The binder, an antibody Fv, covers a mostly helical surface of a DUF5659 domain-containing protein from Blautia. Aliphatic side chains, tyrosines and a histidine lie among charged residues there, and a neighbouring loop adds an arginine and another tyrosine.

Target: MQKKFQKAGLIKMNDLKLNKELYKYEDIILVTKVFSHLALIEVEEDNNYWKCRFKNCRYNTEQTELEFENYLIDYINSKGRKNDHL

Starting design: VH: QVQLVQSGAEVKKPGSSVKVSCKASGGFFRIYPVSWVRQAPGQGLEWMGGIYPGFGAANYAQKFQGRVTITADESTSTAYMELSSLRSEDTAVYYCARKSPEIDLETDTAYESRYIWGQGTTVTVSS VL: QSALTQPASVSASPGQSITISCTGTSSNIGGGHSVSWYQQHPGKAPKLLIFDDSKRASGVSHRFSGSKSGNTASLTISGLQAEDEADYYCASETDSDTIVFGTGTKVTVL

Predicted complex (target, then binder):
């Protein structure tokens, strides 16, 4: 598993920018753990954004960013539905 | 709680093909691999191949290369394994298995990766 | 890829400890790839015991432990009980993005 991330040889420095007003740091960090088998994801704070740098992607980086954001949105929506009923 | 439900038992003639389905309920399907493993009567476990459904990336054991096709239908959360040119030695129980870490919505924590197995599909190849 | 090598059988009395070896090559176990262990009772699907070399799956007894060194992984079952009588398989990821299973070990509780 670790060798595959190294073999993916990720030189691409793709920054996924997530608006701080829409996304919470703790949610992002939790989803990075879910994605640990697909990429090493480093999260940096910027003025208005959480910058997510995807390193050592096992598969296509752009697709991995898309799947990450989709998963994050689905997670947040699921959490919101539970909270609304409580 | 993720469950994998496989299609029913099949009896096939030599030279034909079989396609086994594996439907995942609960959790996310796209970013975890689905593996297919078979076990002939009285024999050990044998990995056939697997797929990451969201990436369409399938890998096959060399023994089955050219005879097995593994696909996934994201919209139904179902993986498929098709084995062609069946022989009597392909008689086995065929399992799907999925690595399925989850986020616990009650505690907002991620679990470690798990492998969850389907109930198995018996395929009998007889003349 | 050749199957990982396991002893065909191991037996011991209740309360004893056993260790099952699983030997591969530099392209799988020796290459730093994750090793898993499965328990299978007759007529049942395999059950995950150990993943990532030494981590116990949820609900698995602390009597089961895994380790890895060089080309060899090991599963230890301490305090052997009757219900531990089963077949045990190791599995490893490989350099080729595939998975390889061990030959299997039948554990008999005397």

All structures and binding outcomes here are computational predictions, and none has been measured. Numbering runs sequentially along each chain. Binder residues carry VH or VL, and unprefixed residues belong to the target.

In the starting model, VH I31 and VH I103 rest on the helices, VH Y52 and VH F55 meet the loop holding R58 and Y59, and VL D97 pairs with R58. This design is the first lead.

## Variant 1

The substitutions are VH G54→R and VH T109→E. The glycine only grazes Q63 and E67, and the threonine L30. The variant comes out behind the starting design in the prediction. It cannot be placed reliably on the target, so no contacts explain the loss.

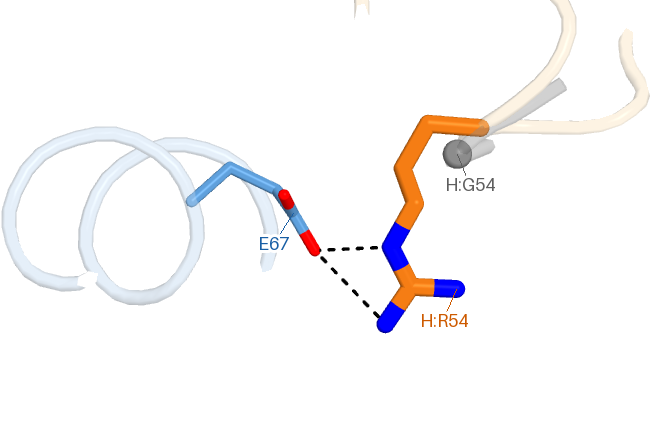
VH G54→R near target E67, with the old side chain gray, the new one orange and target residues blue. In every panel, a dashed line is a polar contact in that particular model; the discussion ignores those that don't recur across predictions.

## Variant 2

VH I31→N comes with VL D95→E. The isoleucine lies against F35, L38, E67 and Y71, its backbone hydrogen-bonded to H37, while the aspartate hardly reaches K4. In the prediction, this pair also falls behind the start. Its binding mode is uncertain, but a polar amide plausibly suits that largely hydrophobic patch poorly.

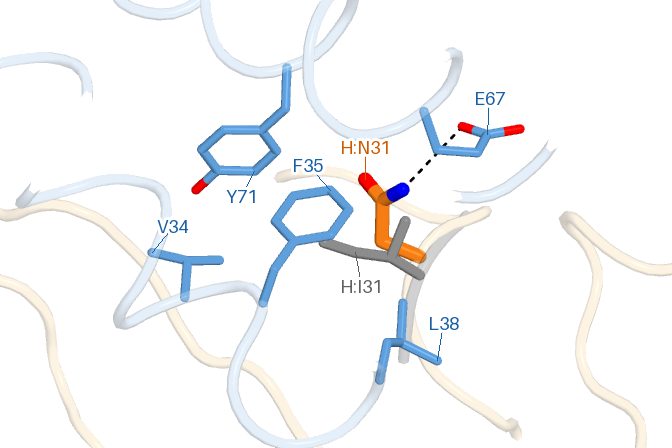
VH I31→N with target V34, F35, L38, E67 and Y71.

## Variant 3

This variant combines VH F28→R, VH R30→I and VH Y52→F. Beforehand, the phenylalanine contacts Y71 and D74, the arginine forms a salt bridge with E67, and the tyrosine touches H37, L38, R58 and Y59, hydrogen-bonding to R58. It comes out ahead in the prediction and becomes the current lead.

The binder shifts. VH R28 pairs with D74, VH I30 has no steady partner, and VH F52 leans on R58. VH I31 gains Y59 but gives up F35, Y71 and its bond to H37. The new charge pair may help, though no substitution is tested alone.

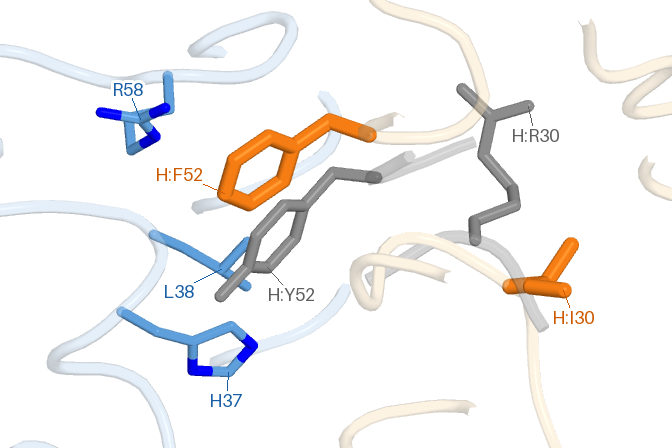
VH Y52→F and VH R30→I with target H37, L38 and R58, the old binder overlaid on the new pose.

## Variant 4

VH I30→R and VH E102→D replace an isoleucine without a steady contact and a glutamate that brushes V34 and Y71. The prediction puts the variant far behind the current lead. VH R30 regains its salt bridge with E67 and VH D102 hydrogen-bonds to Y71, but VH I31 loses Y59, VH Y32 loses H37 and VH F55 loses R58. Other packing forms in exchange, so the contacts do not readily explain so large a drop.

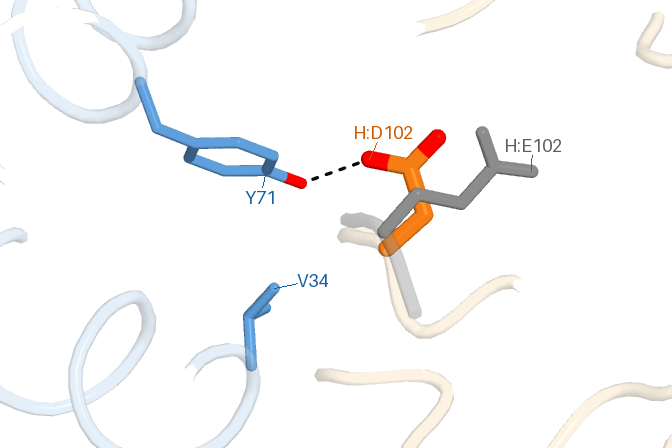
VH E102→D with target V34 and Y71.

## Variant 5

VH F29→L alters a ring lying against Q63 and E67, and VL D97→R reverses the charge paired with R58. The result is far behind in the prediction. No dependable pose emerges, though repulsion between the two arginines is a reasonable suspicion.

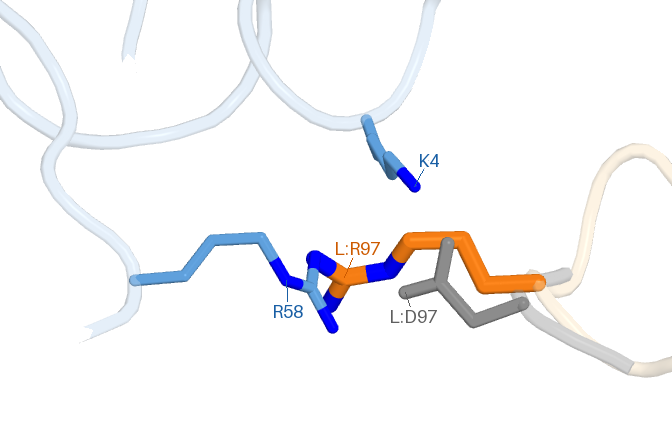
VL D97→R with target K4 and R58, overlaid on the lead's pose.

## Variant 6

The same positions, contacting Q63, E67 and R58, now take VH F29→I and VL D97→N. This variant too comes out far behind in the prediction, with its placement unresolved. Asparagine is neutral, so repulsion cannot account for both results. Losing the salt bridge, the aromatic ring or both would fit.

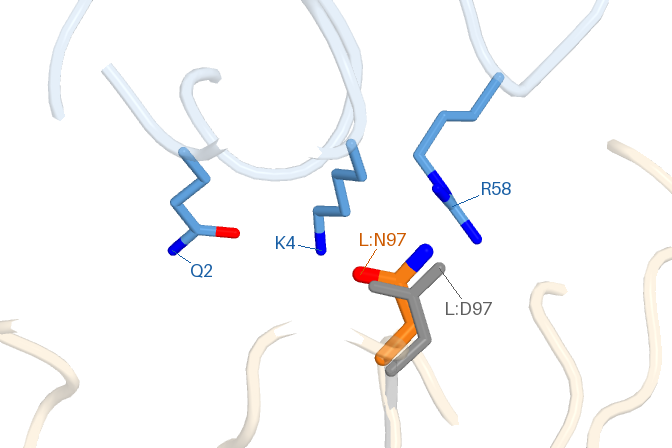
VL D97→N with target Q2, K4 and R58, overlaid on the lead's pose.

## Variant 7

VH L105→K and VH A110→W both fall in CDR-H3. The leucine sits against Y75 and S78 with a backbone hydrogen bond to K82, and the alanine touches K33. In the prediction the pair lands far behind the current lead, without a trustworthy pose. A lysine near K79 and K82 may be repelled, and tryptophan may not fit where alanine does.

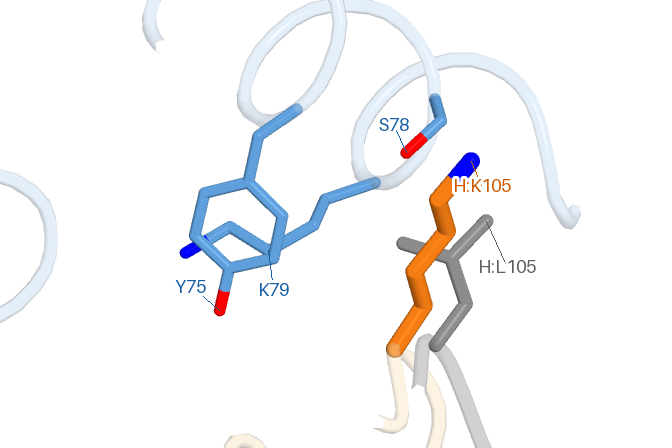
VH L105→K with target Y75, S78 and K79.

## Variant 8

VH L105→Q and VH D108→G change two partners of Y75: the leucine packs against it and the aspartate hydrogen-bonds to it. The variant comes out far behind in the prediction. New contacts cannot be assigned. Both polar replacements of the leucine accompany losses, suggesting that Y75 prefers a nonpolar neighbour, although neither is isolated.

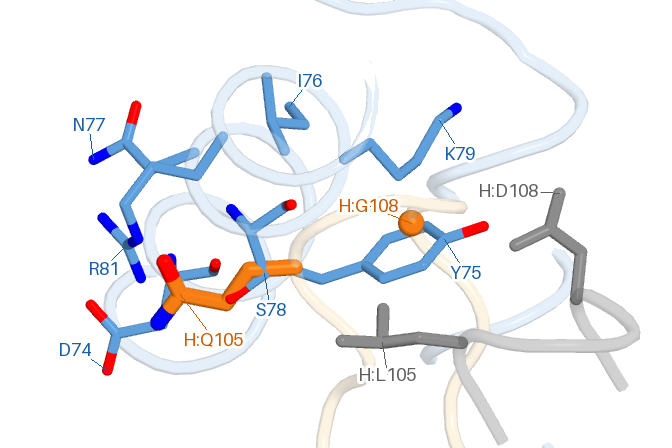
VH L105→Q and VH D108→G with target residues including Y75, S78 and K79, overlaid on the lead's pose.

## Variant 9

Next are VH I31→L and VH A57→S. The isoleucine contacts L38, Y59 and E67, while the alanine has no consistent partner. Coming out ahead in the prediction, this variant replaces variant 3 as the current lead.

VH L31 keeps L38, VH S57 stays unengaged, and VH Y32 loses H37. Leucine's different branching might fit the helix more comfortably, but the contacts do not explain the gain.

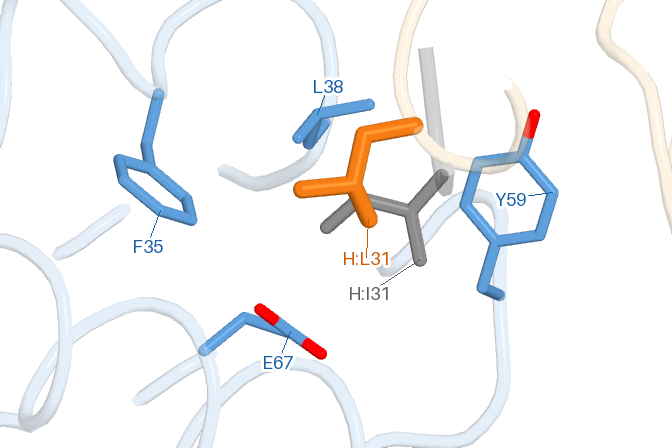
VH I31→L with target F35, L38, Y59 and E67.

## Variant 10

VH I30→L, VH G56→Y and VH E106→G arrive together. In the current lead, the isoleucine's backbone hydrogen-bonds to Y59, the glycine skims Y59, and the glutamate just reaches K82. The prediction leaves this variant far behind and its pose unsettled. Crowding by the new tyrosine or a looser CDR-H3 could contribute.

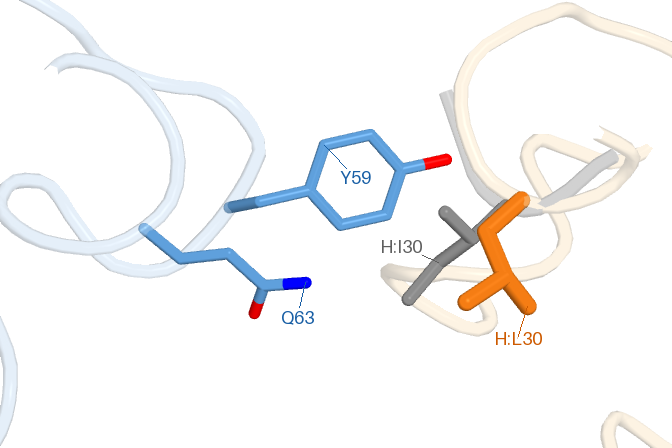
VH I30→L with target Y59 and Q63, overlaid on the lead's pose.

## Variant 11

Two reversions, VH F52→Y and VH S57→A, join VH P101→W. The phenylalanine rests on R58 and Y59, the serine has no steady contact, and the proline meets V34. The combination comes out far behind in the prediction, with no reliable placement. Exchanging a compact, rigid proline for tryptophan may distort CDR-H3.

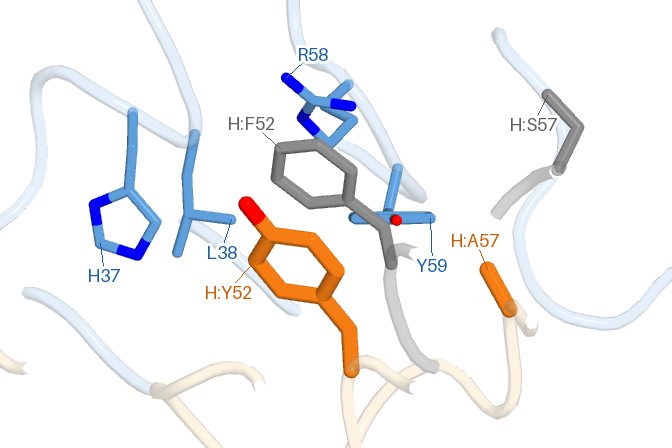
VH F52→Y and VH S57→A with target H37, L38, R58 and Y59.

## Variant 12

Here VH P101→W accompanies VH I30→R and VH G54→R. The proline contacts V34, the isoleucine's backbone bonds to Y59, and the glycine lightly touches Y59. Again the variant is far behind in the prediction, and its interface is undetermined. The tryptophan shared with variant 11 is one suspect, and the arginine shared with variant 1 is another.

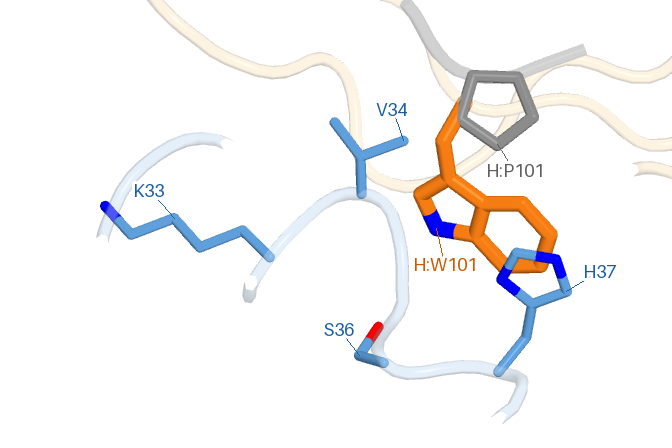
VH P101→W with target K33, V34, S36 and H37.

## Variant 13

The substitutions are VH R28→K, VH L31→V and VL E93→N. The arginine now pairs with E67, the leucine lies on L38, and the glutamate grazes H37. Together they come out far behind in the prediction. Without a credible pose the cause is speculative: valine may fall short of L38, and lysine lacks arginine's broad hydrogen-bonding group.

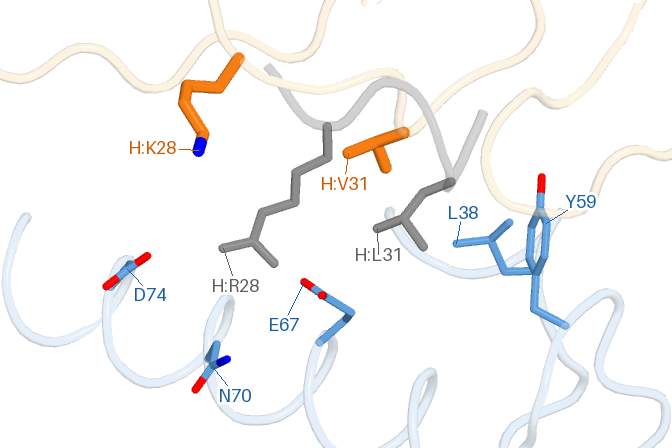
VH L31→V and VH R28→K with target L38, Y59, E67, N70 and D74, overlaid on the lead's pose.

## Variant 14

VH I30→R and VH E102→D, the pair from variant 4, return on a lead carrying VH L31 and VH S57. The isoleucine bonds to Y59 through its backbone, and the glutamate brushes V34 and Y71. This time the pair comes out ahead in the prediction and is carried forward as the current lead.

VH R30 keeps the backbone bond to Y59 instead of pairing with E67. VH D102 hydrogen-bonds to Y71, VH Y32 recovers H37, and VH I103 loses V31. The Y71 bond also forms in variant 4, so it cannot alone explain the gain. The pair's value appears to depend on VH L31, VH S57 or both.

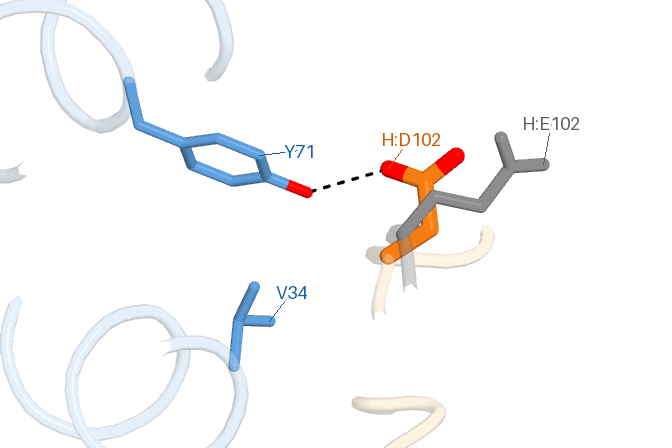
VH E102→D beside target V34 and Y71.

## Variant 15

VH F52→Y and VH G54→R modify CDR-H2, where the phenylalanine leans on R58 and the glycine skims Y59. The prediction places the variant behind the current lead. VH Y52 hydrogen-bonds to H37 and R58, and VH R54 pairs with E67, while VH F55 loses R58. The added polar bonds may not repay the cost of shedding water and disturbing the packing.

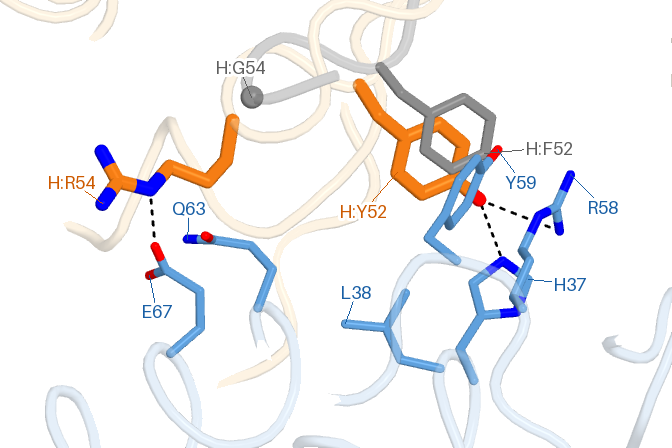
VH F52→Y and VH G54→R with target H37, L38, R58, Y59, Q63 and E67, the old binder overlaid on the new pose.

## Variant 16

VH F52→Y is paired with VH P101→W, changing residues that contact R58 and V34 respectively. The variant comes out far behind in the prediction. The binder shifts, with the tyrosine on H37, L38 and Y59 and the tryptophan on V34 and H37. VH L31 loses H37 and L38, and VH R30 trades Y59 for E67. The larger rings seem to displace CDR-H1 from its seat.

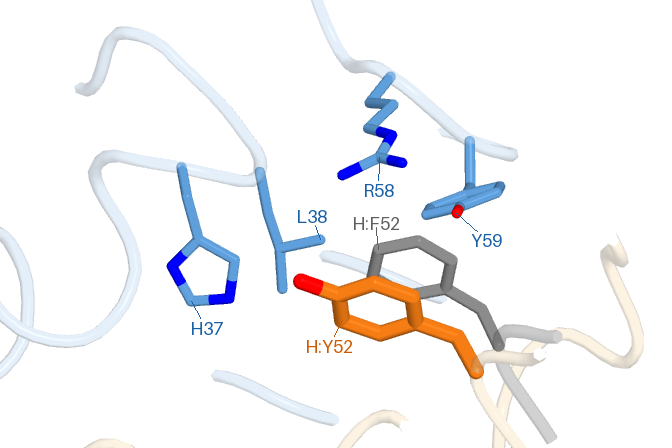
VH F52→Y with target H37, L38, R58 and Y59, the old binder overlaid on the new pose.

## What the target wants

Variant 14 is the best design overall, far ahead of the start in the prediction, with a moderately confident modelled interface. It carries VH F28→R, VH I31→L, VH Y52→F, VH A57→S and VH E102→D, with VH R30 restored.

Final design: VH: QVQLVQSGAEVKKPGSSVKVSCKASGGRFRLYPVSWVRQAPGQGLEWMGGIFPGFGSANYAQKFQGRVTITADESTSTAYMELSSLRSEDTAVYYCARKSPDIDLETDTAYESRYIWGQGTTVTVSS VL: QSALTQPASVSASPGQSITISCTGTSSNIGGGHSVSWYQQHPGKAPKLLIFDDSKRASGVSHRFSGSKSGNTASLTISGLQAEDEADYYCASETDSDTIVFGTGTKVTVL

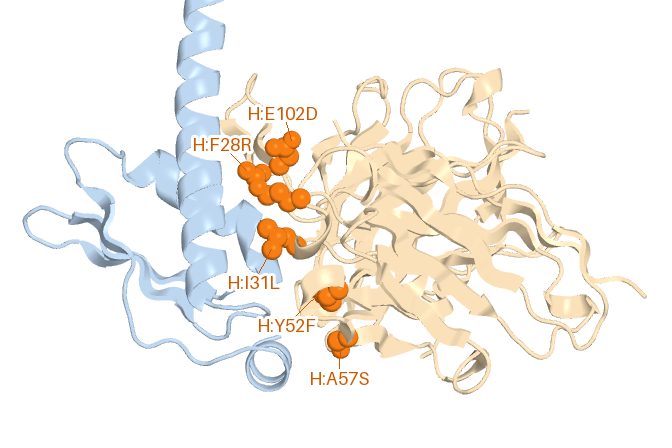
The final complex, with the target pale blue, the binder pale orange and side chains that differ from the start as orange spheres.

The predictions favor moderately sized nonpolar side chains along the helices: VH L31 on L38, VH P101 on V34, VH I103 among L30, V34, Y71 and Y75, and VH L105 on Y75. At the loop holding R58 and Y59, they favor the phenyl rings of VH F52 and VH F55, with a backbone bond from VH R30.

Around this packing, they favor complementary charges: VH R28 with E67 and D74, VL D97 with R58, and VH E106 with K82. The short carboxylates of VH D102 and VH D108 hydrogen-bond to Y71 and Y75.

They disfavor variants with polar residues at VH 31 or VH 105, tryptophan at VH 101, arginine at VH 54, tyrosine restored at VH 52, or joint loss of VH F29 and VL D97. Every substitution is tested in company, so these preferences remain inferences. Extra polar contacts do not ensure better predicted binding, and a pair that falls behind on one lead can come out ahead on another.